Q: The target is methylated-DNA--protein-cysteine methyltransferase from Bacillales. Residues are numbered sequentially along each chain shown.
Target sequence: MQPFIFGGPYMTSIHKLDYESPIGVIEIMATNEAILSIFFSEKEKKKNLLQAQTPSVLTECYTQLDEYFKGERQNFSFSYQLKGTDFQQTVWKALIEIPYAETVTYQHIADSIGNEKAIRAVGNANGKNQLSIVFPCHRVIGSNGTLTGYAGGLWRKEWLLQHEKKWCQEREDARG
Starting nanobody: EVQLVESGGGLVQAGGSLRLSCVASGINSSLKAAAWYRQPPGNERDWVATIHKGSTYYADSVKGRFTVSRDNAKNTLYLQMNSLEPEDTATYYCWDFNNRIWGQGTLVTVSS

Backbone model:
């Protein structure tokens, strides 16, 4: 695998911005054009602050995460760049198809990518999720309903599922 | 089987304080990752606070007024509620993330 290469300011600049969510600090990393990663951080306070040179894609992602946590957004639309293996990227793209406030099994994902025997590998790819929440691996559960793993911890996975269920129900009640 | 029992709810005037308790019992009943939720009358359950590995997290509406804590020896989760407002009126529920169970709830009514 070719290592990620940083050139001078005209080649690639890496920017970070922290978002303080209800369930912890989220670190967002981006180039000038695309989001690279979204991870839950163990920091108690945000440390990567908005700068004059912060690219618009990064502030866009920040705003969309804020809207998500306020229950105002279900889907994300900012540009991102994937850096995983072909298999990992295939899994992550399949995750995006899981509707807001719904869950599927690991078997379902394995089937949807055309590799029905790859359940364990799907679980491993979920654990290496590059873009927390945006690739909704929190919506993938065990066949018996268990929440087998999550990179941000199982309590965050459960919180996200309950968050989406609450806001999905409130939208249904508002329509009638 | 794990059971969660909340207590400490009641009627209190705005500006007052209450302390809620949630006692966990049964095999595998430790509250290592646990939360308080509340259900205002006629509304869905809202997340209030979580404690996990000594870290605490709060909904914006209660930050600075509520404190979640845990007593490992008593296997009890607490919610200290200060500067109560009428909007805090709700049934408060304890949630155990590990066993994915709710308590029965305890009613808090805040009058003006």
């Amino acid at each position: 695998m070719q290592p990620f290469i940083f050139g001078g300011p005209y080649m690639t600049s890496i920017h970070k911005l922290d978002y303080e969510s209800p369930i912890g600090v989220i670190e967002i990393m981006a180039t000038n054009e695309a989001i690279l990663s979204i991870f839950f951080s163990e920091k108690e306070k945000k440390k990567n602050l908005l700068q004059a040179q912060t690219p618009s894609v990064l502030t866009e992602c920040y705003t969309q995460l804020d809207e998500y946590f306020k229950g105002e957004r279900q889907n994300f639309s900012f540009s991102y760049q994937l850096k995983g293996t072909d298999f990992q990227q295939t899994v992550w793209k399949a995750l995006i198809e899981i509707p807001y406030a719904e869950t599927v099994t690991y078997q379902h994902i394995a089937d949807s990518i055309g590799n029905e025997k790859a359940i364990r590998a799907v679980g491993n790819a979920n654990g290496k999720n590059q873009l927390s929440i945006v690739f909704p691996c929190h919506r993938v559960i065990g066949s018996n309903g268990t929440l087998t793993g999550y990179a941000g911890g199982l309590w965050r996975k459960e919180w996200l599922l309950q968050h989406e269920k609450k806001w999905c129900q409130e939208r249904e009640d508002a329509r009638g | 089987e794990v059971q969660l029992v909340e207590s400490g709810g009641g009627l209190v005037q705005a500006g007052g304080s209450l302390r809620l308790s949630c006692v966990a019992s049964g095999i595998n009943s430790s509250l290592k990752a646990a939360a308080w939720y509340r259900q205002p009358p006629g509304n869905e359950r809202d997340w209030v606070a979580t404690i996990h590995k000594g870290s605490t997290y709060y909904a914006d509406s209660v930050k600075g007024r509520f404190t979640v804590s845990r007593d490992n020896a008593k296997n009890t989760l607490y919610l200290q509620m200060n500067s109560l407002e009428p909007e805090d009126t709700a049934t408060y529920y304890c949630w155990d993330f590990n066993n994915r169970i709710w308590g029965q709830g305890t009613l808090v009514t805040v009058s003006s």
Every structure and every binding effect discussed here is a computed estimate, not a measurement, and would need experiments to confirm it. The first round makes two changes to the nanobody, S55->R in CDR2 and N98->D in CDR3. Is S55R/N98D harmful or helpful to the complex with the target?

A: Helpful, by prediction, and plainly so. In the starting design, neither S55 nor N98 has a steady contact with the target. R55 now forms salt bridges with target E42 and E44, packs against E44 and hydrogen-bonds to the backbone of E42. D98 still touches nothing. A positive side chain facing two acidic residues probably accounts for the gain, though the two mutations are not separated. Both carry forward, and this design becomes the incumbent, the best so far.

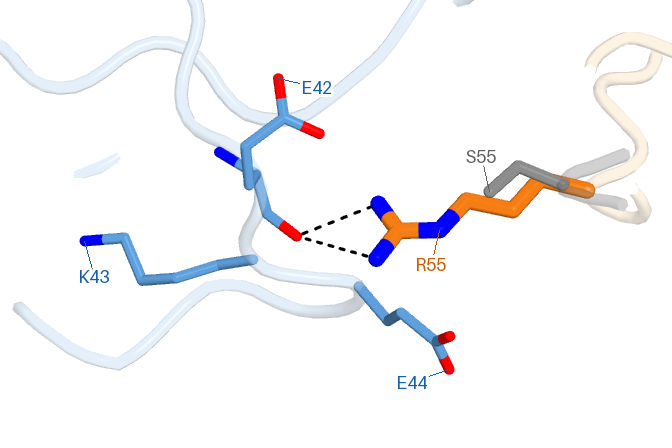
Close-up of S55->R, with the old side chain in gray, the new one in orange and target residues E42, K43 and E44 in blue. Throughout, dashed lines are the polar contacts of just the one model drawn; the text counts only contacts that most of the models share.

Q: The next round changes one CDR3 residue, R100->P. Compared with the incumbent, has binding to the target improved?

A: No, predicted binding declines sharply. In the incumbent, R100 forms a salt bridge with target E158 and hydrogen-bonds to the backbone of G145. With P100, the model finds no placement it can trust, so there are no new contacts to compare. Proline has no charge to offer E158, which may be part of the problem. The incumbent stays.

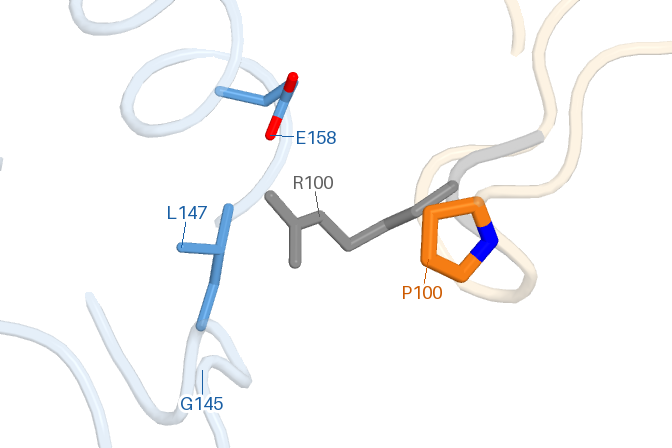
Close-up of R100->P beside target residues G145, L147 and E158.

Q: Now T50->S in CDR2 comes together with R100->F in CDR3. What does T50S/R100F do to the interaction with the target?

A: It loosens the interaction, and the predicted loss is large. T50 normally packs against target W155, while R100 holds its salt bridge with E158 and its hydrogen bond to G145. The double mutant has no reliable modelled position. Phenylalanine cannot replace arginine's charge, which may contribute, but the share owed to T50->S is unknown. Neither mutation is kept.

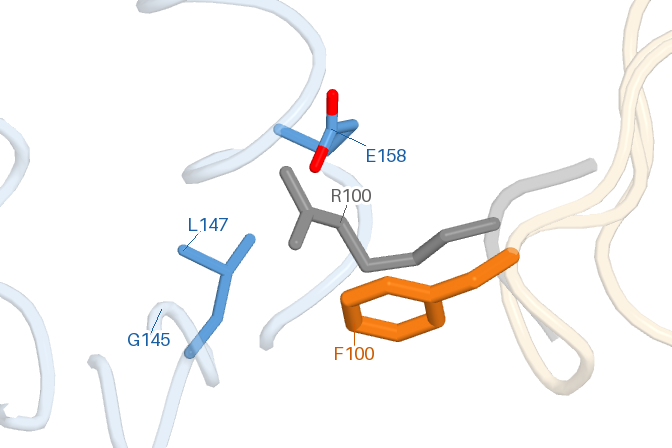
Close-up of R100->F, laid onto the earlier design's pose, near target residues G145, L147 and E158.

Q: The following round trims two aromatic residues, Y57->I in CDR2 and F97->L in CDR3. How would you characterise the effect of Y57I/F97L on binding to the target?

A: Unfavourable: predicted binding suffers badly. In the incumbent, Y57 packs on target I23, G24 and W155, and F97 packs on W155 and E158. Once both are changed, the modelled complex is too uncertain to read contacts from. Both replacements are greasy but lack an aromatic ring, so weaker packing around W155 is a plausible cause. Which mutation matters more cannot be told, and the incumbent remains.

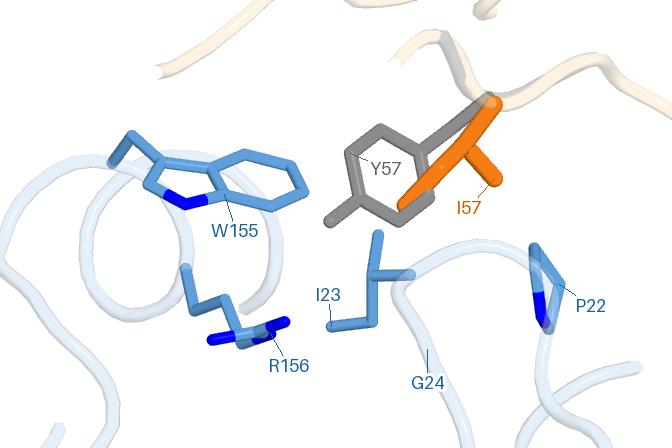
Close-up of Y57->I, laid onto the earlier design's pose, with target residues P22, I23, G24, W155 and R156.

Q: F97->R puts a positive charge at that CDR3 position, with nothing else altered. Should it be considered a gain-of-binding variant?

A: No, it is predicted to lose binding, and by a wide margin. F97's packing on target W155 and E158 is not replaced by anything the model can place with confidence. E158 is acidic, so an arginine might look suitable, but its charge evidently does not make up for the lost aromatic side chain. The design is set aside.

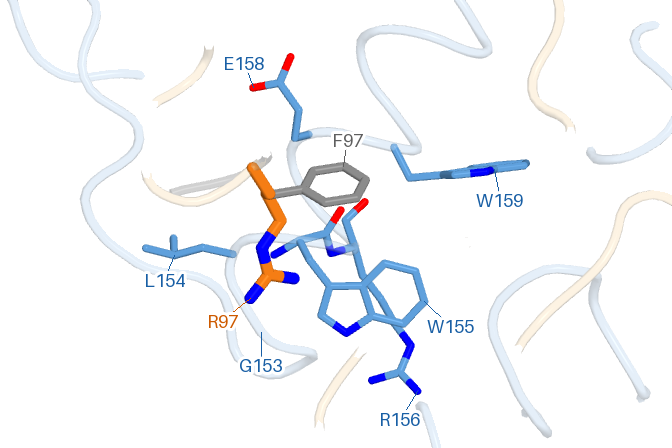
Close-up of F97->R, laid onto the earlier design's pose, near target residues G153, L154, W155, R156, E158 and W159.

Q: Two polar amides enter CDR3 next, F97->Q and R100->N. Would F97Q/R100N bind the target less well than the incumbent?

A: No, about as well, by prediction. Q97 still packs on target W155 and adds a hydrogen bond to its backbone, but N100 only grazes L147, so the salt bridge with E158 is gone. The binder also shifts: Y37 now packs on E158 instead of hydrogen-bonding to Q162, W47 reaches W155, and Y57 hydrogen-bonds to E42. Binder E44 leaves Q169 and its unfavourable like-charge neighbour D173. Gains and losses seem to cancel. With no improvement, the incumbent stays.

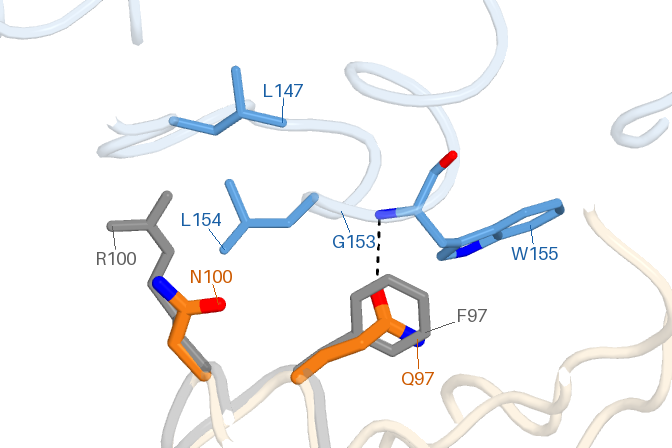
Close-up of F97->Q and R100->N, with the old binder laid onto the new pose, near target residues L147, G153, L154 and W155.

Q: Y58->W at the end of CDR2 is paired with F97->M in CDR3. Is Y58W/F97M harmful or helpful to the complex with the target?

A: Harmful, and the predicted effect is large. Y58 makes only slight contact with target P22, whereas F97 packs on W155 and E158. The variant gives no dependable pose. Methionine is greasy but not aromatic, so it may be a poor stand-in for F97 against W155. Because Y58->W is present too, the blame cannot be assigned. Neither mutation goes forward.

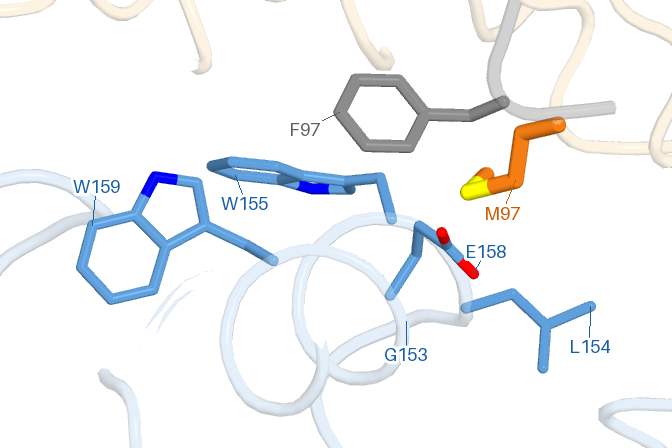
Close-up of F97->M near target residues G153, L154, W155, E158 and W159.

Q: This round changes two CDR2 residues, R55->N and Y57->R. Does R55N/Y57R improve binding over the incumbent?

A: No, predicted binding declines, though less drastically than in the worst rounds. N55 only brushes target E42 and E44, losing arginine's salt bridges. R57 gives up I23, G24 and W155 for packing on E20 and P22, a salt bridge with E20 and a hydrogen bond to the backbone of E44. Elsewhere, A33 gains packing on W155 and Y37 loses its hydrogen bond to Q162. The new charge pair apparently does not repay what is lost at the two positions together. The incumbent is unchanged.

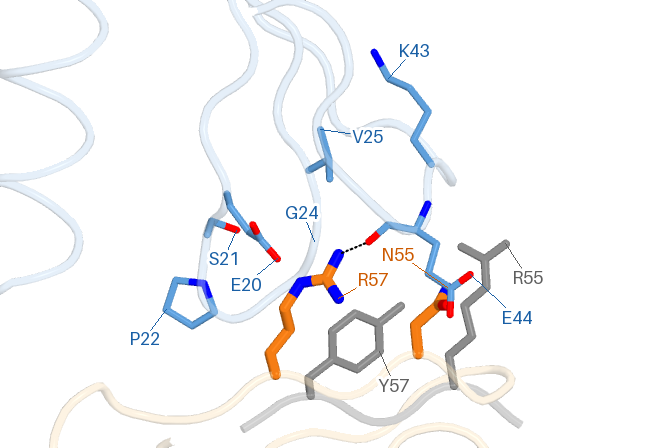
Close-up of R55->N and Y57->R near target residues E20, S21, P22, G24, V25, K43 and E44.

Q: Y57->I returns, this time with R100->K in CDR3. What does Y57I/R100K do to the interaction with the target?

A: It loosens it greatly, according to the prediction. Y57's packing on target I23, G24 and W155 is at stake, as are R100's salt bridge with E158 and hydrogen bond to the backbone of G145. The model settles on no trustworthy arrangement. Lysine keeps the positive charge, so loss of the aromatic ring at 57 may matter more, but the pair does not prove it. The variant is dropped.

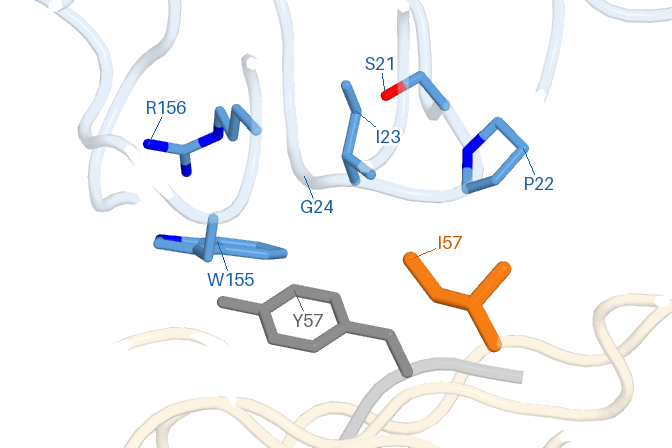
Close-up of Y57->I near target residues S21, P22, I23, G24, W155 and R156.

Q: H52->F in CDR2 now comes with D98->S in CDR3. What is the effect of H52F/D98S on binding to the target?

A: Unfavourable, with a large predicted drop. H52 both packs on target W155 and hydrogen-bonds to it, while D98 has no steady contact. No confident position emerges for the double mutant. Phenylalanine can still stack its bulk against a tryptophan but cannot supply the hydrogen bond, which may help explain the loss. The part played by D98->S is unclear. The incumbent holds.

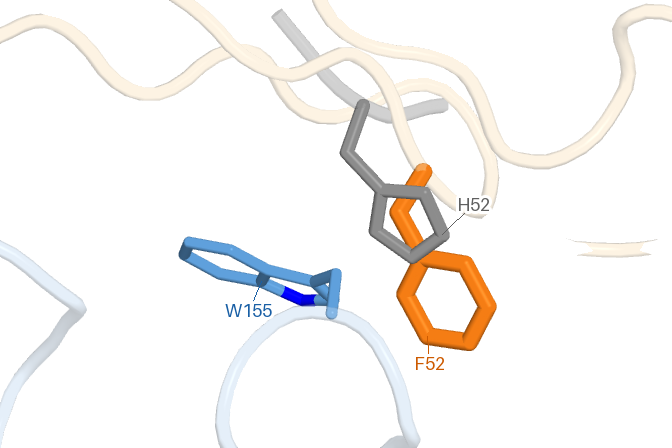
Close-up of H52->F beside target residue W155.

Q: R100->P comes back, now alongside F97->S in the same CDR3 loop. Should F97S/R100P be considered a gain-of-binding variant?

A: Yes, it is predicted to gain binding, and by a large margin. S97 merely grazes target L154 and W155, and P100 lightly touches L147 and L154, so R100's salt bridge is lost. Other binder residues take up contact: A33 packs on W155, W95 on L154 and E44 on K165. Y37 loses its hydrogen bond to Q162, but binder E44 and D46 also shed their like-charge closeness to D173 and E170. A small residue at 97 may leave room for the neighbours. Since R100->P alone fares far worse, the benefit depends on the pairing. F97->S has not been tried alone. Both mutations enter the new incumbent.

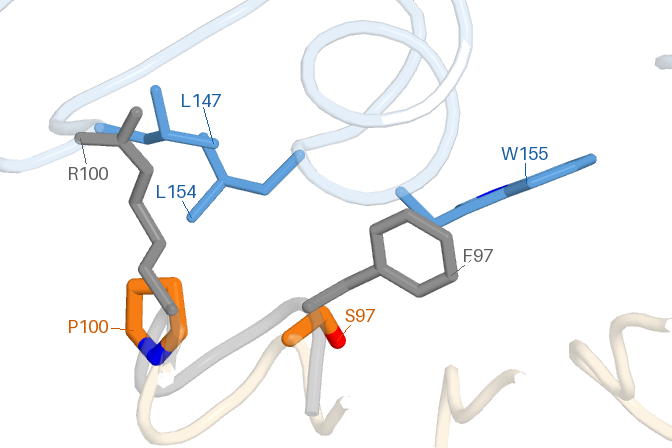
Close-up of F97->S and R100->P, with the old binder laid onto the new pose, near target residues L147, L154 and W155.

Q: With S97 and P100 in place, the next round changes their CDR3 neighbour, N99->R. Would it bind the target less well than the incumbent?

A: Yes, less well, by prediction. N99 has no steady contact with the target, and neither does R99. The contacts therefore leave the decline unexplained; a residue need not touch the target to affect the result. N99 is retained.

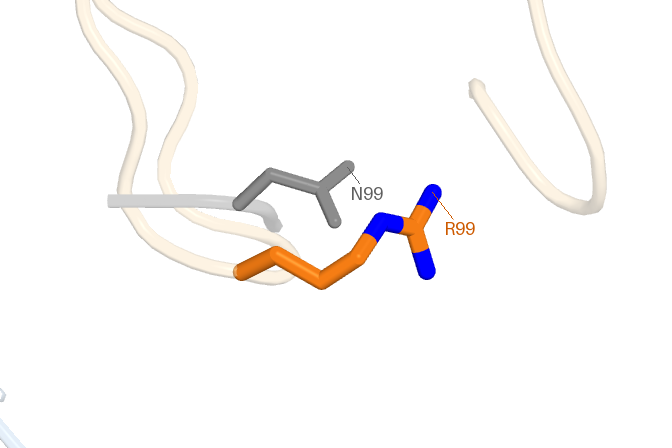
Close-up of N99->R, where no target residue is close enough to be drawn.

Q: Y57->W in CDR2 and S97->T in CDR3 are tried together. Is Y57W/S97T harmful or helpful to the complex with the target?

A: Harmful, with a large predicted loss. Yet W57 packs on target I23 and W155 just as Y57 does, and T97 grazes L154 and W155 much like S97. The one recorded loss is H52's hydrogen bond to W155. That seems too little to account for so big a fall, and the added bulk at both positions is only a possible factor. The incumbent keeps Y57 and S97.

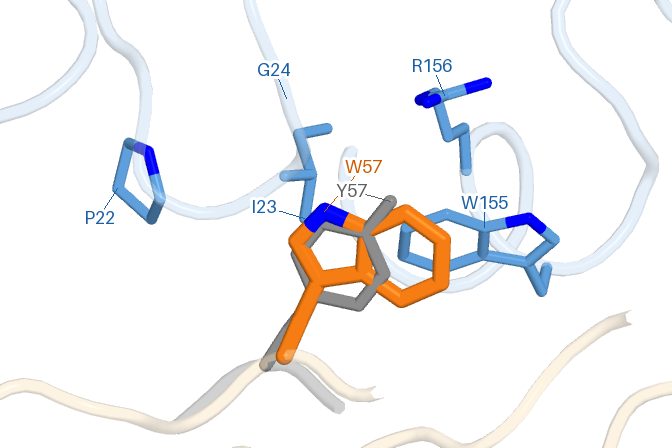
Close-up of Y57->W near target residues P22, I23, G24, W155 and R156.

Q: R55->H in CDR2 joins S97->L in CDR3. Has R55H/S97L improved binding over the incumbent?

A: No, predicted binding falls steeply. R55 packs on target E44, forms a salt bridge with it and hydrogen-bonds to the backbone of E42; S97 makes only light contact with L154 and W155. The variant's placement is too uncertain to interpret. Histidine is less reliably charged than arginine, so a weaker match to the acidic patch is one likely factor, but the bulkier L97 may also be to blame. Both are discarded.

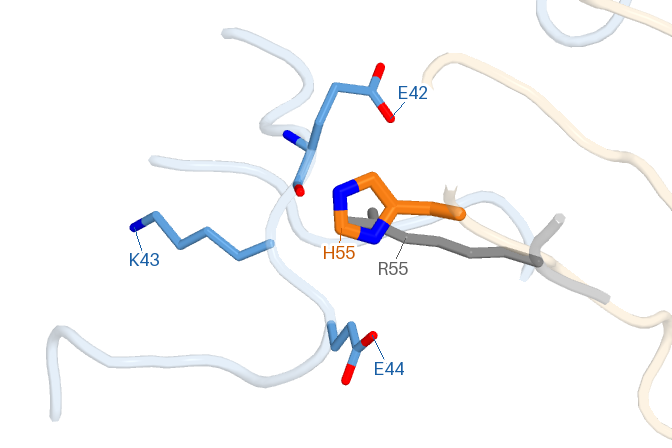
Close-up of R55->H near target residues E42, K43 and E44.

Q: G54->S is a single mutation in CDR2, next to R55. What does it do to the interaction with the target?

A: It tightens the interaction, by a plain predicted margin. S54 itself has no steady contact, and neither did G54. The visible gains lie in the framework, where the backbones of binder G42 and E44 each hydrogen-bond to target Q169. These may support the improvement, but the contacts do not show how a change at 54 brings them about. S54 is carried into the new incumbent.

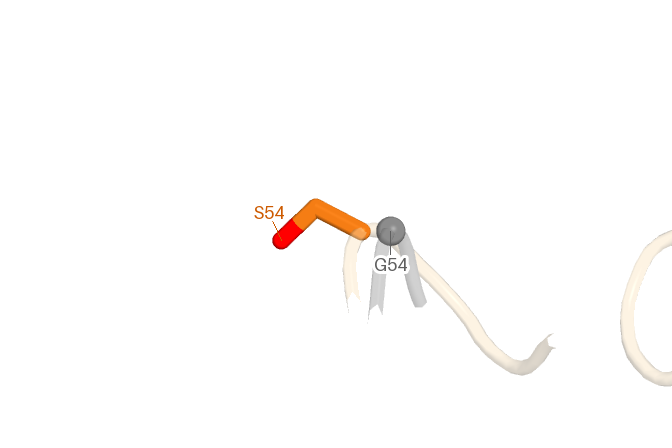
Close-up of G54->S, where no target residue is close enough to be drawn.

Q: H52->F is now tested by itself. How would you characterise its effect on binding to the target?

A: Unfavourable: predicted binding suffers. H52 packs on target W155 in this incumbent, and F52 does the same, so the listed contacts do not explain the decline. Phenylalanine lacks histidine's polarity, and that may count here. H52 stays.

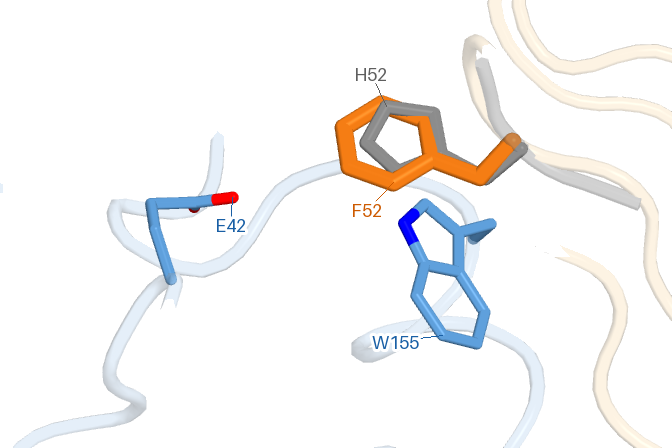
Close-up of H52->F near target residues E42 and W155.

Q: Y57->H in CDR2 is combined with S97->G in CDR3. Should Y57H/S97G be considered a gain-of-binding variant?

A: No, it is predicted to lose binding. H57 keeps its packing on target W155 but gives up I23, while G97 grazes L154 as S97 does. The smaller, more polar ring at 57 probably suits greasy I23 less well, although S97->G could also contribute. The incumbent stands.

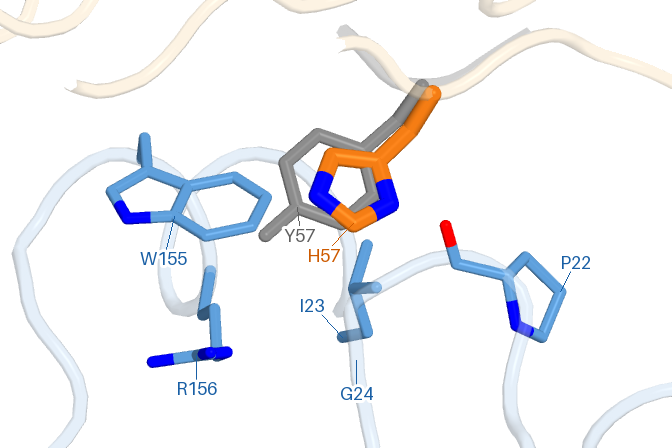
Close-up of Y57->H near target residues P22, I23, G24, W155 and R156.

Q: The last round alters two CDR2 contacts, R55->L and Y57->N. Would R55L/Y57N bind the target less well than the incumbent?

A: Yes, far less well, by prediction. R55's bonds to target E42 and E44 and Y57's packing on I23 and W155 are all put at risk, and the model returns no pose worth trusting. Leucine has no charge for the acidic residues and asparagine no aromatic ring, so both changes may hurt. Neither is adopted.

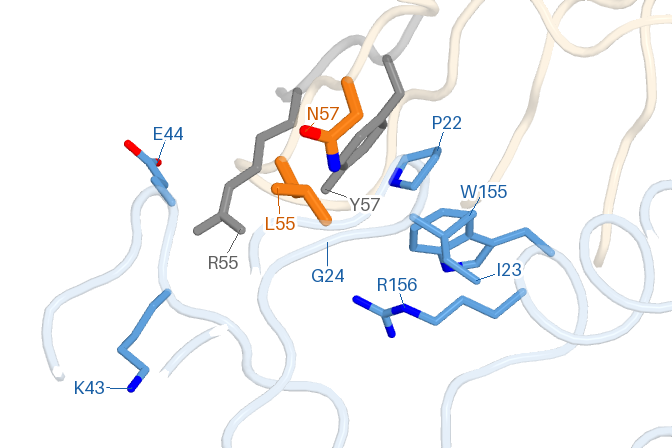
Close-up of R55->L and Y57->N near target residues P22, I23, G24, K43, E44, W155 and R156.

Q: Which design is the overall best, and how does it compare with the start?

A: It is the incumbent from the G54->S round, carrying G54->S, S55->R, F97->S, N98->D and R100->P. It is predicted to bind far better than the starting nanobody, with a confidently modelled interface.
Final nanobody: EVQLVESGGGLVQAGGSLRLSCVASGINSSLKAAAWYRQPPGNERDWVATIHKSRTYYADSVKGRFTVSRDNAKNTLYLQMNSLEPEDTATYYCWDSDNPIWGQGTLVTVSS

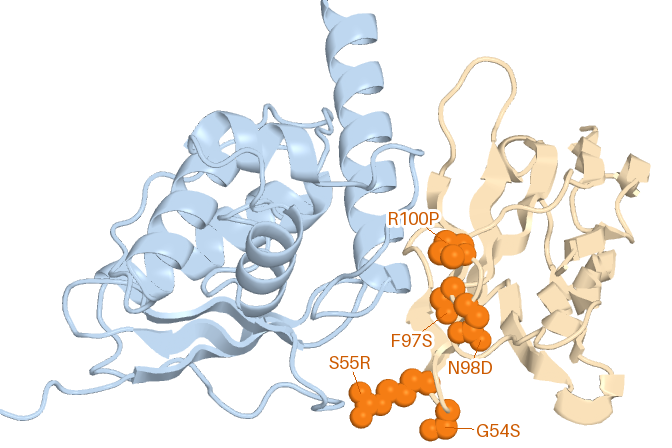
The whole final complex, with the target in pale blue, the binder in pale orange and the side chains that differ from the start as orange spheres.

Q: What does this target want from a binder?

A: The predictions favor a surface built around target W155, where binder A33, T50, H52, Y57 and W95 all pack. Position 57 appears to want tyrosine: isoleucine, arginine, tryptophan, histidine and asparagine all fare worse, though always alongside another mutation. Position 52 favors histidine over phenylalanine, a preference that holds when the change is made alone.

Charge should be matched on both sides. Binder R55 and K53 meet acidic E42 and E44, while binder D46 pairs with K166 and binder E44 packs against K165 and K166. Asparagine, histidine and leucine at 55 all lose, again only in pairs. Around these, W47 covers P22 and W159, and Y37, R45 and W102 pack on Q162.

In CDR3, the best prediction has small S97 with P100. Proline at 100 fails beside F97, so the two positions are best chosen together. With P100 present, threonine, leucine and glycine at 97 all accompany losses, but never as single changes. Arginine at 97 is best avoided in the F97 background, where it fails alone.

Finally, residues that never touch the target still deserve care: G54->S helps and N99->R hurts, and the contacts fully explain neither.